Engineer: The target is a winged helix-turn-helix domain from Bacteroides: MDKKIVGANAGKVWYALKEIDEISIPELARKLNLSVESTALAVGWLARENKICVGRKNGLIEVYDENHFAFSFG

The starting minibinder is: MSEKERKEIRRILEEILSIVEDYASPKTKSLLELLIKMLKGMPVNVKDLREVLEIAREAPEEPAAVLALLIAVIPKEKADEVIEKLAKKAEEMS

Structure prediction before any mutation:
Amino acid sequence: MDKKIVGANAGKVWYALKEIDEISIPELARKLNLSVESTALAVGWLARENKICVGRKNGLIEVYDENHFAFSFG
Amino acid sequence: MSEKERKEIRRILEEILSIVEDYASPKTKSLLELLIKMLKGMPVNVKDLREVLEIAREAPEEPAAVLALLIAVIPKEKADEVIEKLAKKAEEMS
Repeated sequence: MDKKIVGANAGKVWYALKEIDEISIPELARKLNLSVESTALAVGWLARENKICVGRKNGLIEVYDENHFAFSFG
Repeated sequence: MSEKERKEIRRILEEILSIVEDYASPKTKSLLELLIKMLKGMPVNVKDLREVLEIAREAPEEPAAVLALLIAVIPKEKADEVIEKLAKKAEEMS
């Protein structure tokens, strides 16, 4: 497995988040039928490109498409 | 990068690992350990790293999220190399 697989999984995450307001990484992995680790790599890939946000909402860390009020790098 | 910054990066990364490792699966822990080892030698933005530390302190039971956040702080010029090594490690454990 190389970074091309991480990029392909990032695409799956990206399009899933068009339908989901926010979601934890374990729940996102379950919905996409990916390992938690593969999902975390894909989420990290998207976050470093500023395409999604990872941040605290409702007491847990959530992944979401809206980047306005979320944890952001940069 | 100053020696002071290098020591601070190491200290923060070690604290992040210590906070979340007991909640991590063996696979997630192995990836965190590898990523943290690689980041210790890099000019990571200390402010961004402190933000990840604060999140780890507030949500220690979320090691997969911490892994994703640490990936987000990889310096741009190192990202391809680091992500490829992490992906290979993850495949190895499959």

Analyst: All structures and binding effects here are model predictions, and experiments might show otherwise.

Engineer: Could T28Y/L86Y weaken the interaction with the target?

Analyst: Yes, it is predicted to. Binder T28 hydrogen-bonds to target E37, whereas Y28 only rests against V36 and E37, and binder S25 loses its bond to E37 too. Y86 keeps leucine's contact with target L41 and bonds to the E37 backbone. The lost bonds may outweigh that gain, but the two edits can't be judged separately.

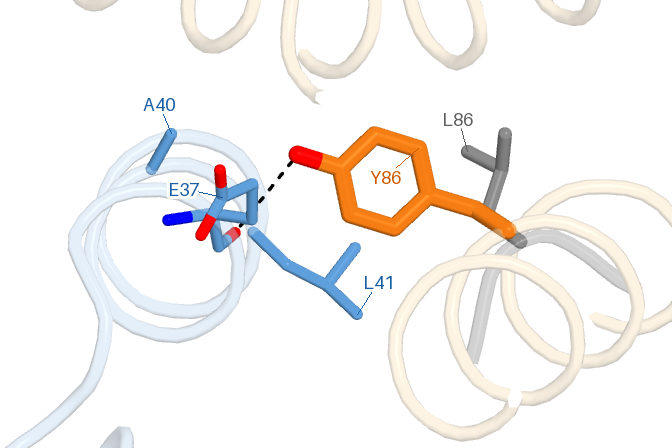
L86Y beside target E37, A40 and L41, with the old side chain gray, the new one orange and target residues blue. The close-ups each come from a single predicted structure, whose polar contacts are dashed; the text goes by what most predictions agree on, which may be fewer bonds.

Engineer: Should I prioritize K78Y when choosing which binders to make?

Analyst: Yes, predicted binding rises, and K78Y enters the running best. Neither residue at this helix 5 position steadily touches the target. Elsewhere, binder E62 gains a hydrogen bond to the target's I61 backbone and binder I83 meets target K3, so the benefit may be indirect.

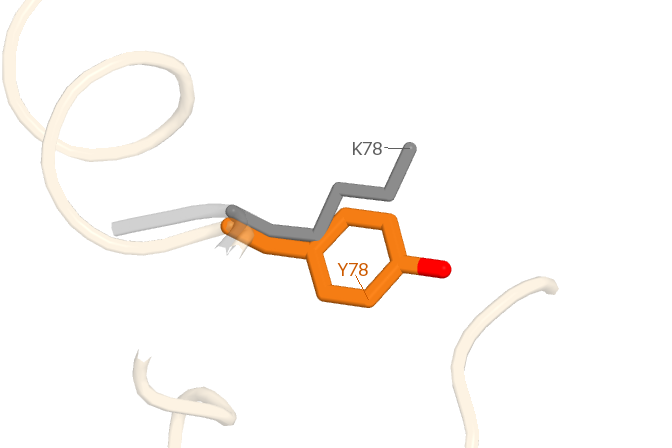
K78Y, with no target residue near enough to draw.

Engineer: After A59D/E62F, does the binder attach better?

Analyst: No, it is modelled to attach about as before, so neither edit is kept. Both loop positions still touch target I61. D59 adds a salt bridge to target R56, while F62 gives up glutamate's bond to the I61 backbone. The gain and loss may cancel.

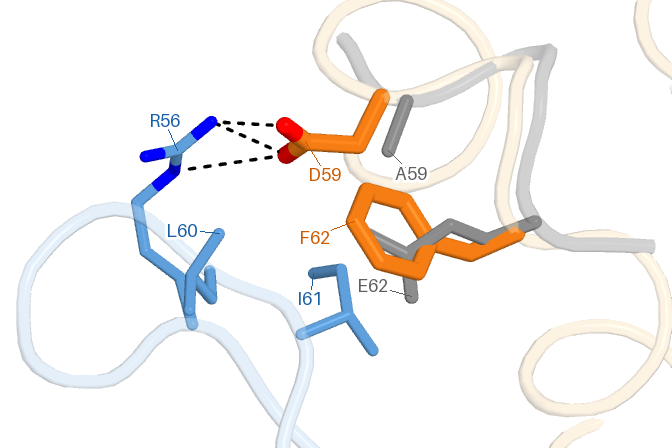
A59D/E62F with target R56, L60 and I61.

Engineer: If I introduce A68I, does binding go down?

Analyst: Yes, predicted binding drops sharply. Binder A68, in helix 4, sits against target V43. Isoleucine also reaches I25, A40 and V54, but binder I55 and A59 lose target I61, and binder L67 loses A40. The extra bulk probably keeps the surrounding surfaces from closing together.

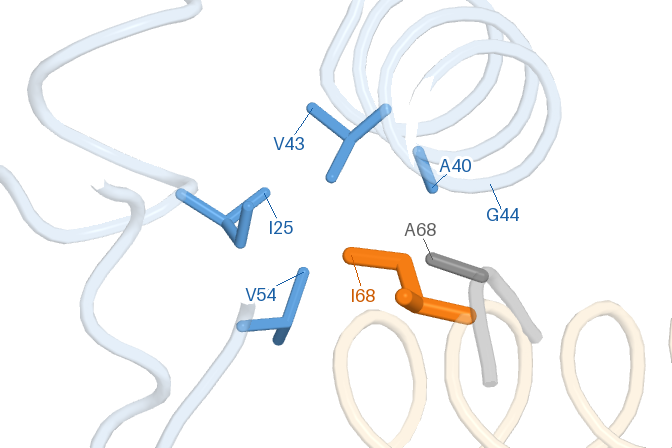
A68I among target I25, A40, V43, G44 and V54.

Engineer: Does the E58Y/A68N variant hold the target more tightly?

Analyst: Seemingly not; its predicted grip is far looser, and no reliable bound arrangement emerges. Tyrosine removes the charge behind binder E58's salt bridge to target R56, and asparagine brings a larger, polar group to the nonpolar spot by V43. Either could be responsible.

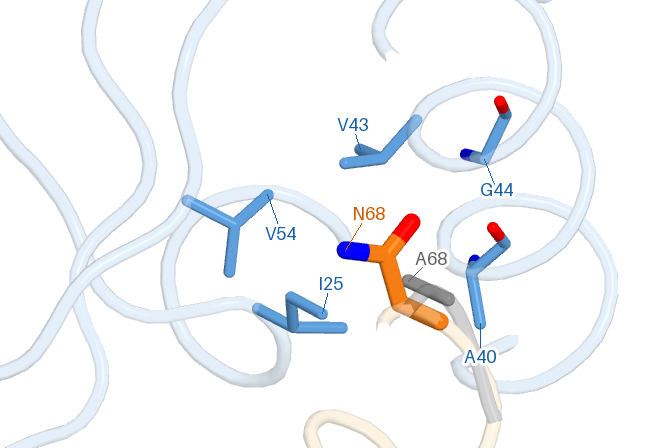
A68N with target I25, A40, V43, G44 and V54.

Engineer: Could I71R weaken the interaction?

Analyst: Yes, it likely does. Binder I71, in helix 4, lies against target L41 and G44. Arginine keeps both and reaches W45, but binder A72, A79 and I83 lose their respective contacts with target A47, R48 and K3. Despite some new contacts elsewhere, a long, charged side chain seems ill suited to this nonpolar patch.

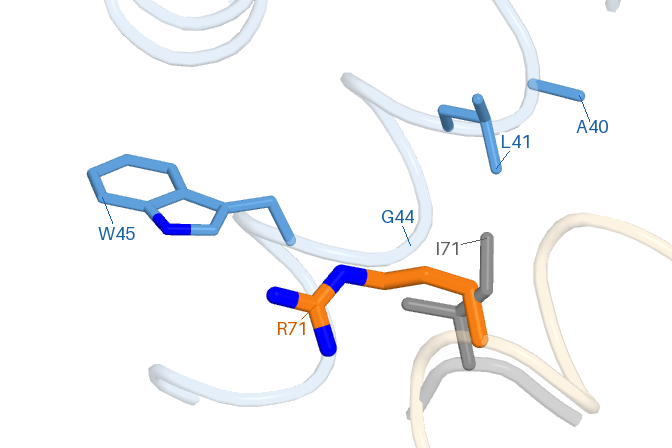
I71R near target A40, L41, G44 and W45.

Engineer: Should I prioritize I74D?

Analyst: No, predicted binding falls steeply. Binder I74, in the loop after helix 4, only grazes target R48. Aspartate might seem a natural partner for arginine, yet the variant has no dependable placement on the target. The contacts don't explain this; perhaps isoleucine supports the binder's own fold.

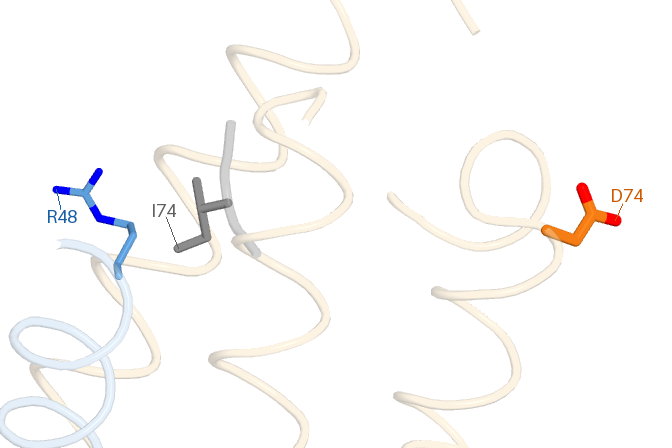
I74D near target R48, with the variant overlaid on the earlier design's pose.

Engineer: Does the binder attach better after K88E?

Analyst: No, predicted binding is about unchanged, and the running best stands. Both side chains at this helix 5 position touch target D2. Glutamate puts like charges together, while binder E51 and V52 gain contact with target F73, which may compensate.

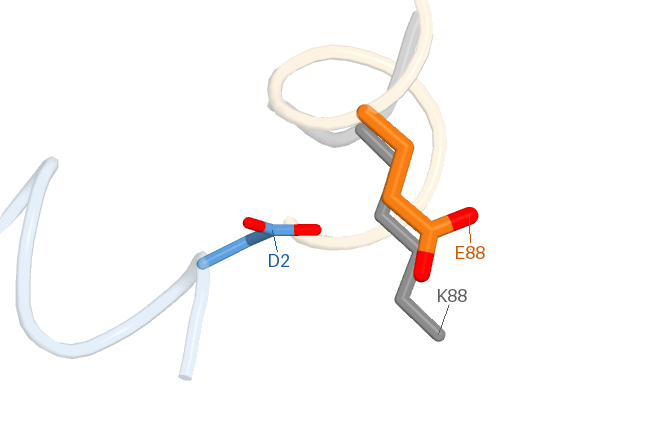
K88E beside target D2.

Engineer: If I introduce A65M/A68K, does binding go down?

Analyst: Yes, it is expected to drop greatly, and the model settles on no convincing complex. These helix 4 alanines sit against target I61 and V43 respectively. Both replacements are much longer, and lysine brings charge to a nonpolar surface. Crowding at 68 would fit the earlier trials, though methionine may contribute.

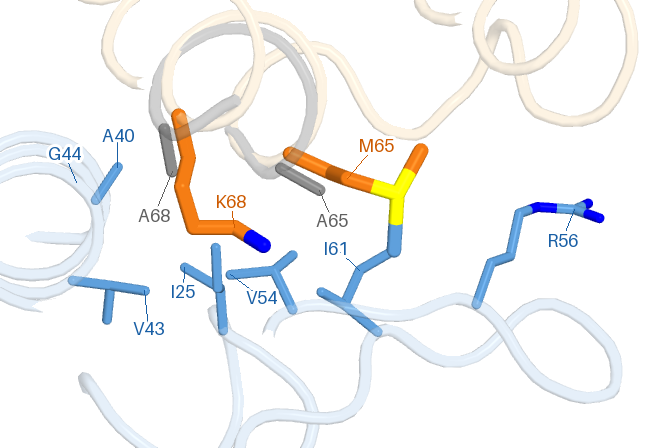
A65M/A68K with target I25, A40, V43, G44, V54, R56 and I61.

Engineer: Does the A59N variant hold on more tightly?

Analyst: Seemingly not; its predicted grip stays similar, so it isn't kept. Asparagine retains alanine's contact with target I61 and hydrogen-bonds to the target's G59 backbone, while binder D80 loses some packing against target K3. This loop position appears to accept polar residues without clear benefit.

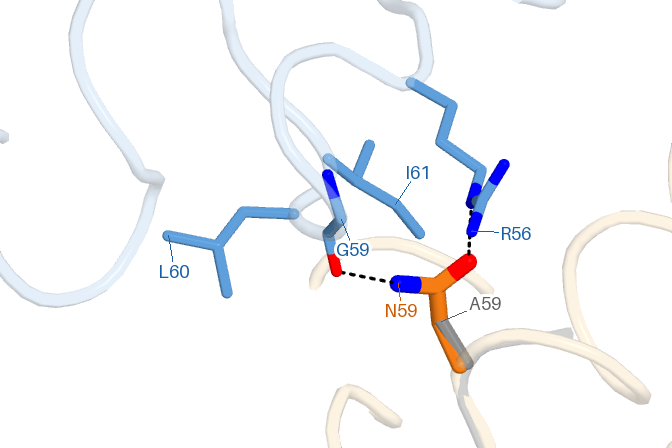
A59N near target R56, G59, L60 and I61.

Engineer: Could A72Y/I74V weaken the interaction?

Analyst: Yes, the prediction is weaker binding. Y72 keeps alanine's contacts with target A47 and R48, and binder residues 71, 72 and 74 all gain backbone hydrogen bonds to R48. Those contacts don't account for the decline. Tyrosine's bulk or the shorter loop residue could be at fault.

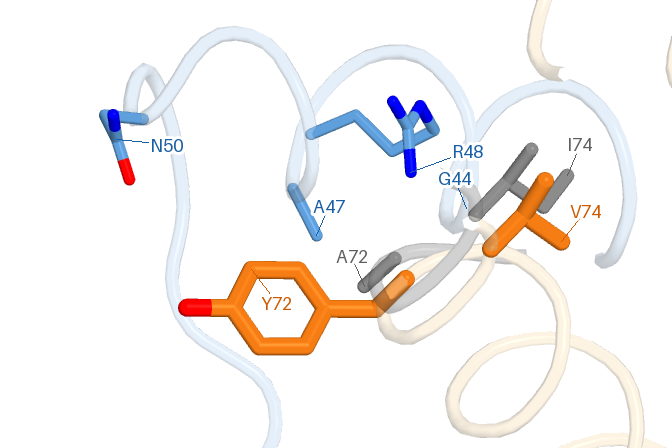
A72Y/I74V with target G44, A47, R48 and N50.

Engineer: Should I prioritize E91R?

Analyst: Yes, predicted binding rises, and it joins K78Y in the running best. Binder E91, late in helix 5, puts a negative charge near target D2. Arginine turns that likely repulsion into a salt bridge. Binder E84 also gains hydrogen bonds to the target's D2 and K3 backbone, though binder K88 leaves D2.

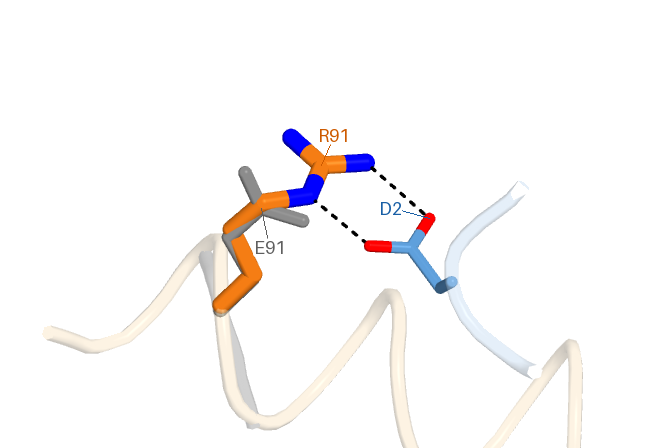
E91R beside target D2.

Engineer: Does the binder attach better after E84H?

Analyst: No, it is computed to attach less well. Binder E84, in helix 5, hydrogen-bonds to the backbone of target M1, D2 and K3, whereas histidine merely brushes D2 and K3. Those bonds seem to be worth more than relief from the like charge of D2.

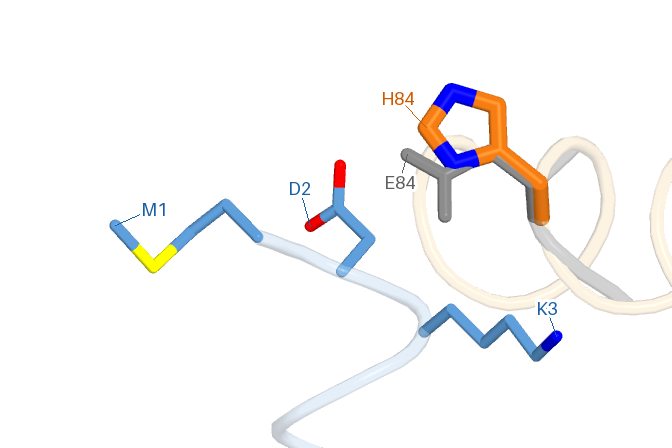
E84H near target M1, D2 and K3.

Engineer: If I introduce A65G/A90N, does binding go down?

Analyst: No, predicted binding goes up, and both edits join the running best. In helix 5, A90 hardly reaches target L41, while N90 rests on it and hydrogen-bonds to target S38. G65 has only slight contact with target I25 and I61, but binder E58 and E62 gain packing against target R56 and L60. The new bond, a closer fit or both may help.

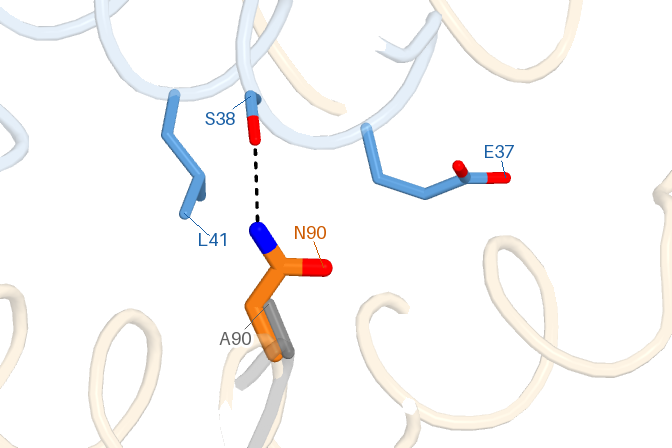
A90N with target E37, S38 and L41.

Engineer: Does the A79V variant hold on more tightly?

Analyst: Seemingly not; the modelled grip is similar, so alanine stays. Binder A79, in helix 5, touches target W45 and R48, and valine keeps only R48. New contacts from binder L69 to target I61 and binder K76 to R48 may offset that.

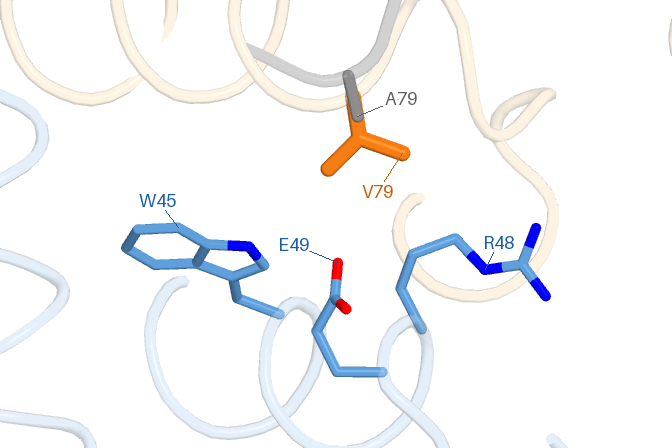
A79V near target W45, R48 and E49.

Engineer: Could R91E weaken the interaction?

Analyst: Yes, it likely does. The restored glutamate only skims target D2 and I5. The salt bridge is gone, as is binder E84's bond to the D2 backbone, supporting the case for positive charge at 91.

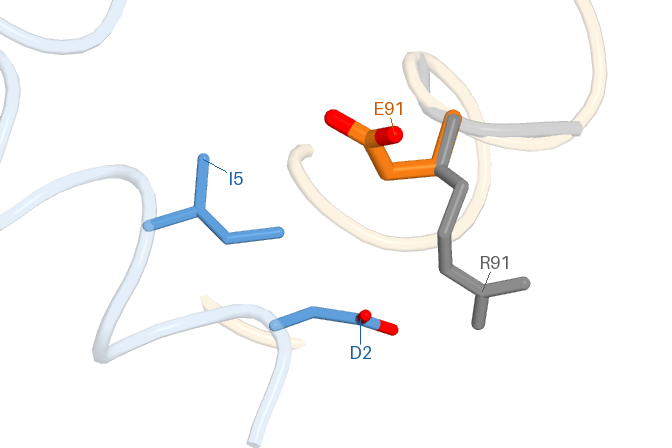
R91E near target D2 and I5.

Engineer: Should I prioritize I55F?

Analyst: No, predicted binding falls. Binder I55, in helix 3, fits against target I61, but phenylalanine lies against R56 instead. Binder A79 and I83 also lose target W45 and K3, suggesting that the ring shifts the fit more widely.

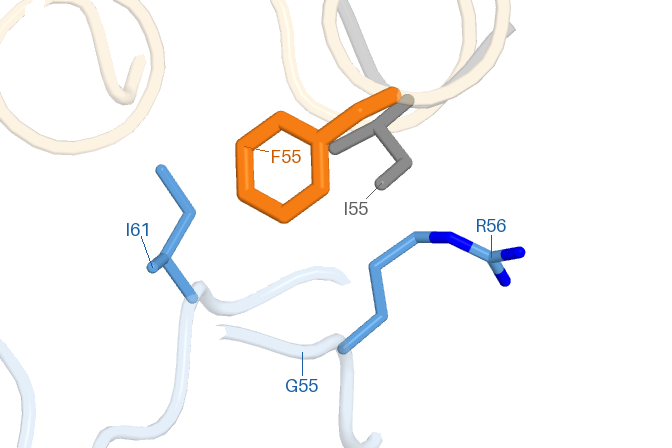
I55F with target G55, R56 and I61.

Engineer: Which design is best overall?

Analyst: The one carrying A65G/K78Y/A90N/E91R, predicted to bind far better than the start, with a confidently modelled interface: MSEKERKEIRRILEEILSIVEDYASPKTKSLLELLIKMLKGMPVNVKDLREVLEIAREAPEEPAGVLALLIAVIPKEYADEVIEKLAKKNREMS

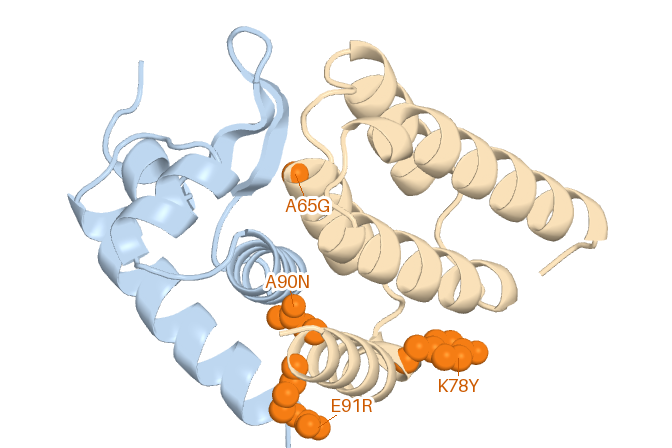
The final complex, with the target pale blue, the binder pale orange and side chains that differ from the start as orange spheres.

Engineer: What does this target want from a binder?

Analyst: The predictions favor a close, nonpolar fit along helix 4, with small A68 against target V43, I71 on L41 and G44, and A72 by A47 and R48. They also favor I55 against target I61, while binder I83 covers target V6 and W45.

Around that core, the best design uses polar partners: S25 and T28 for target E37, E58 for R56, D80 for K3, E84 for the N-terminal backbone and R91 for D2. N90, bonding to target S38, is favored together with G65, and Y78 seems to help indirectly.

The predictions argue against larger residues at 68, arginine at 71, aspartate at 74, phenylalanine at 55, histidine at 84 and glutamate at 91. Extra contacts alone don't ensure better predicted binding, especially when neighbouring residues lose theirs.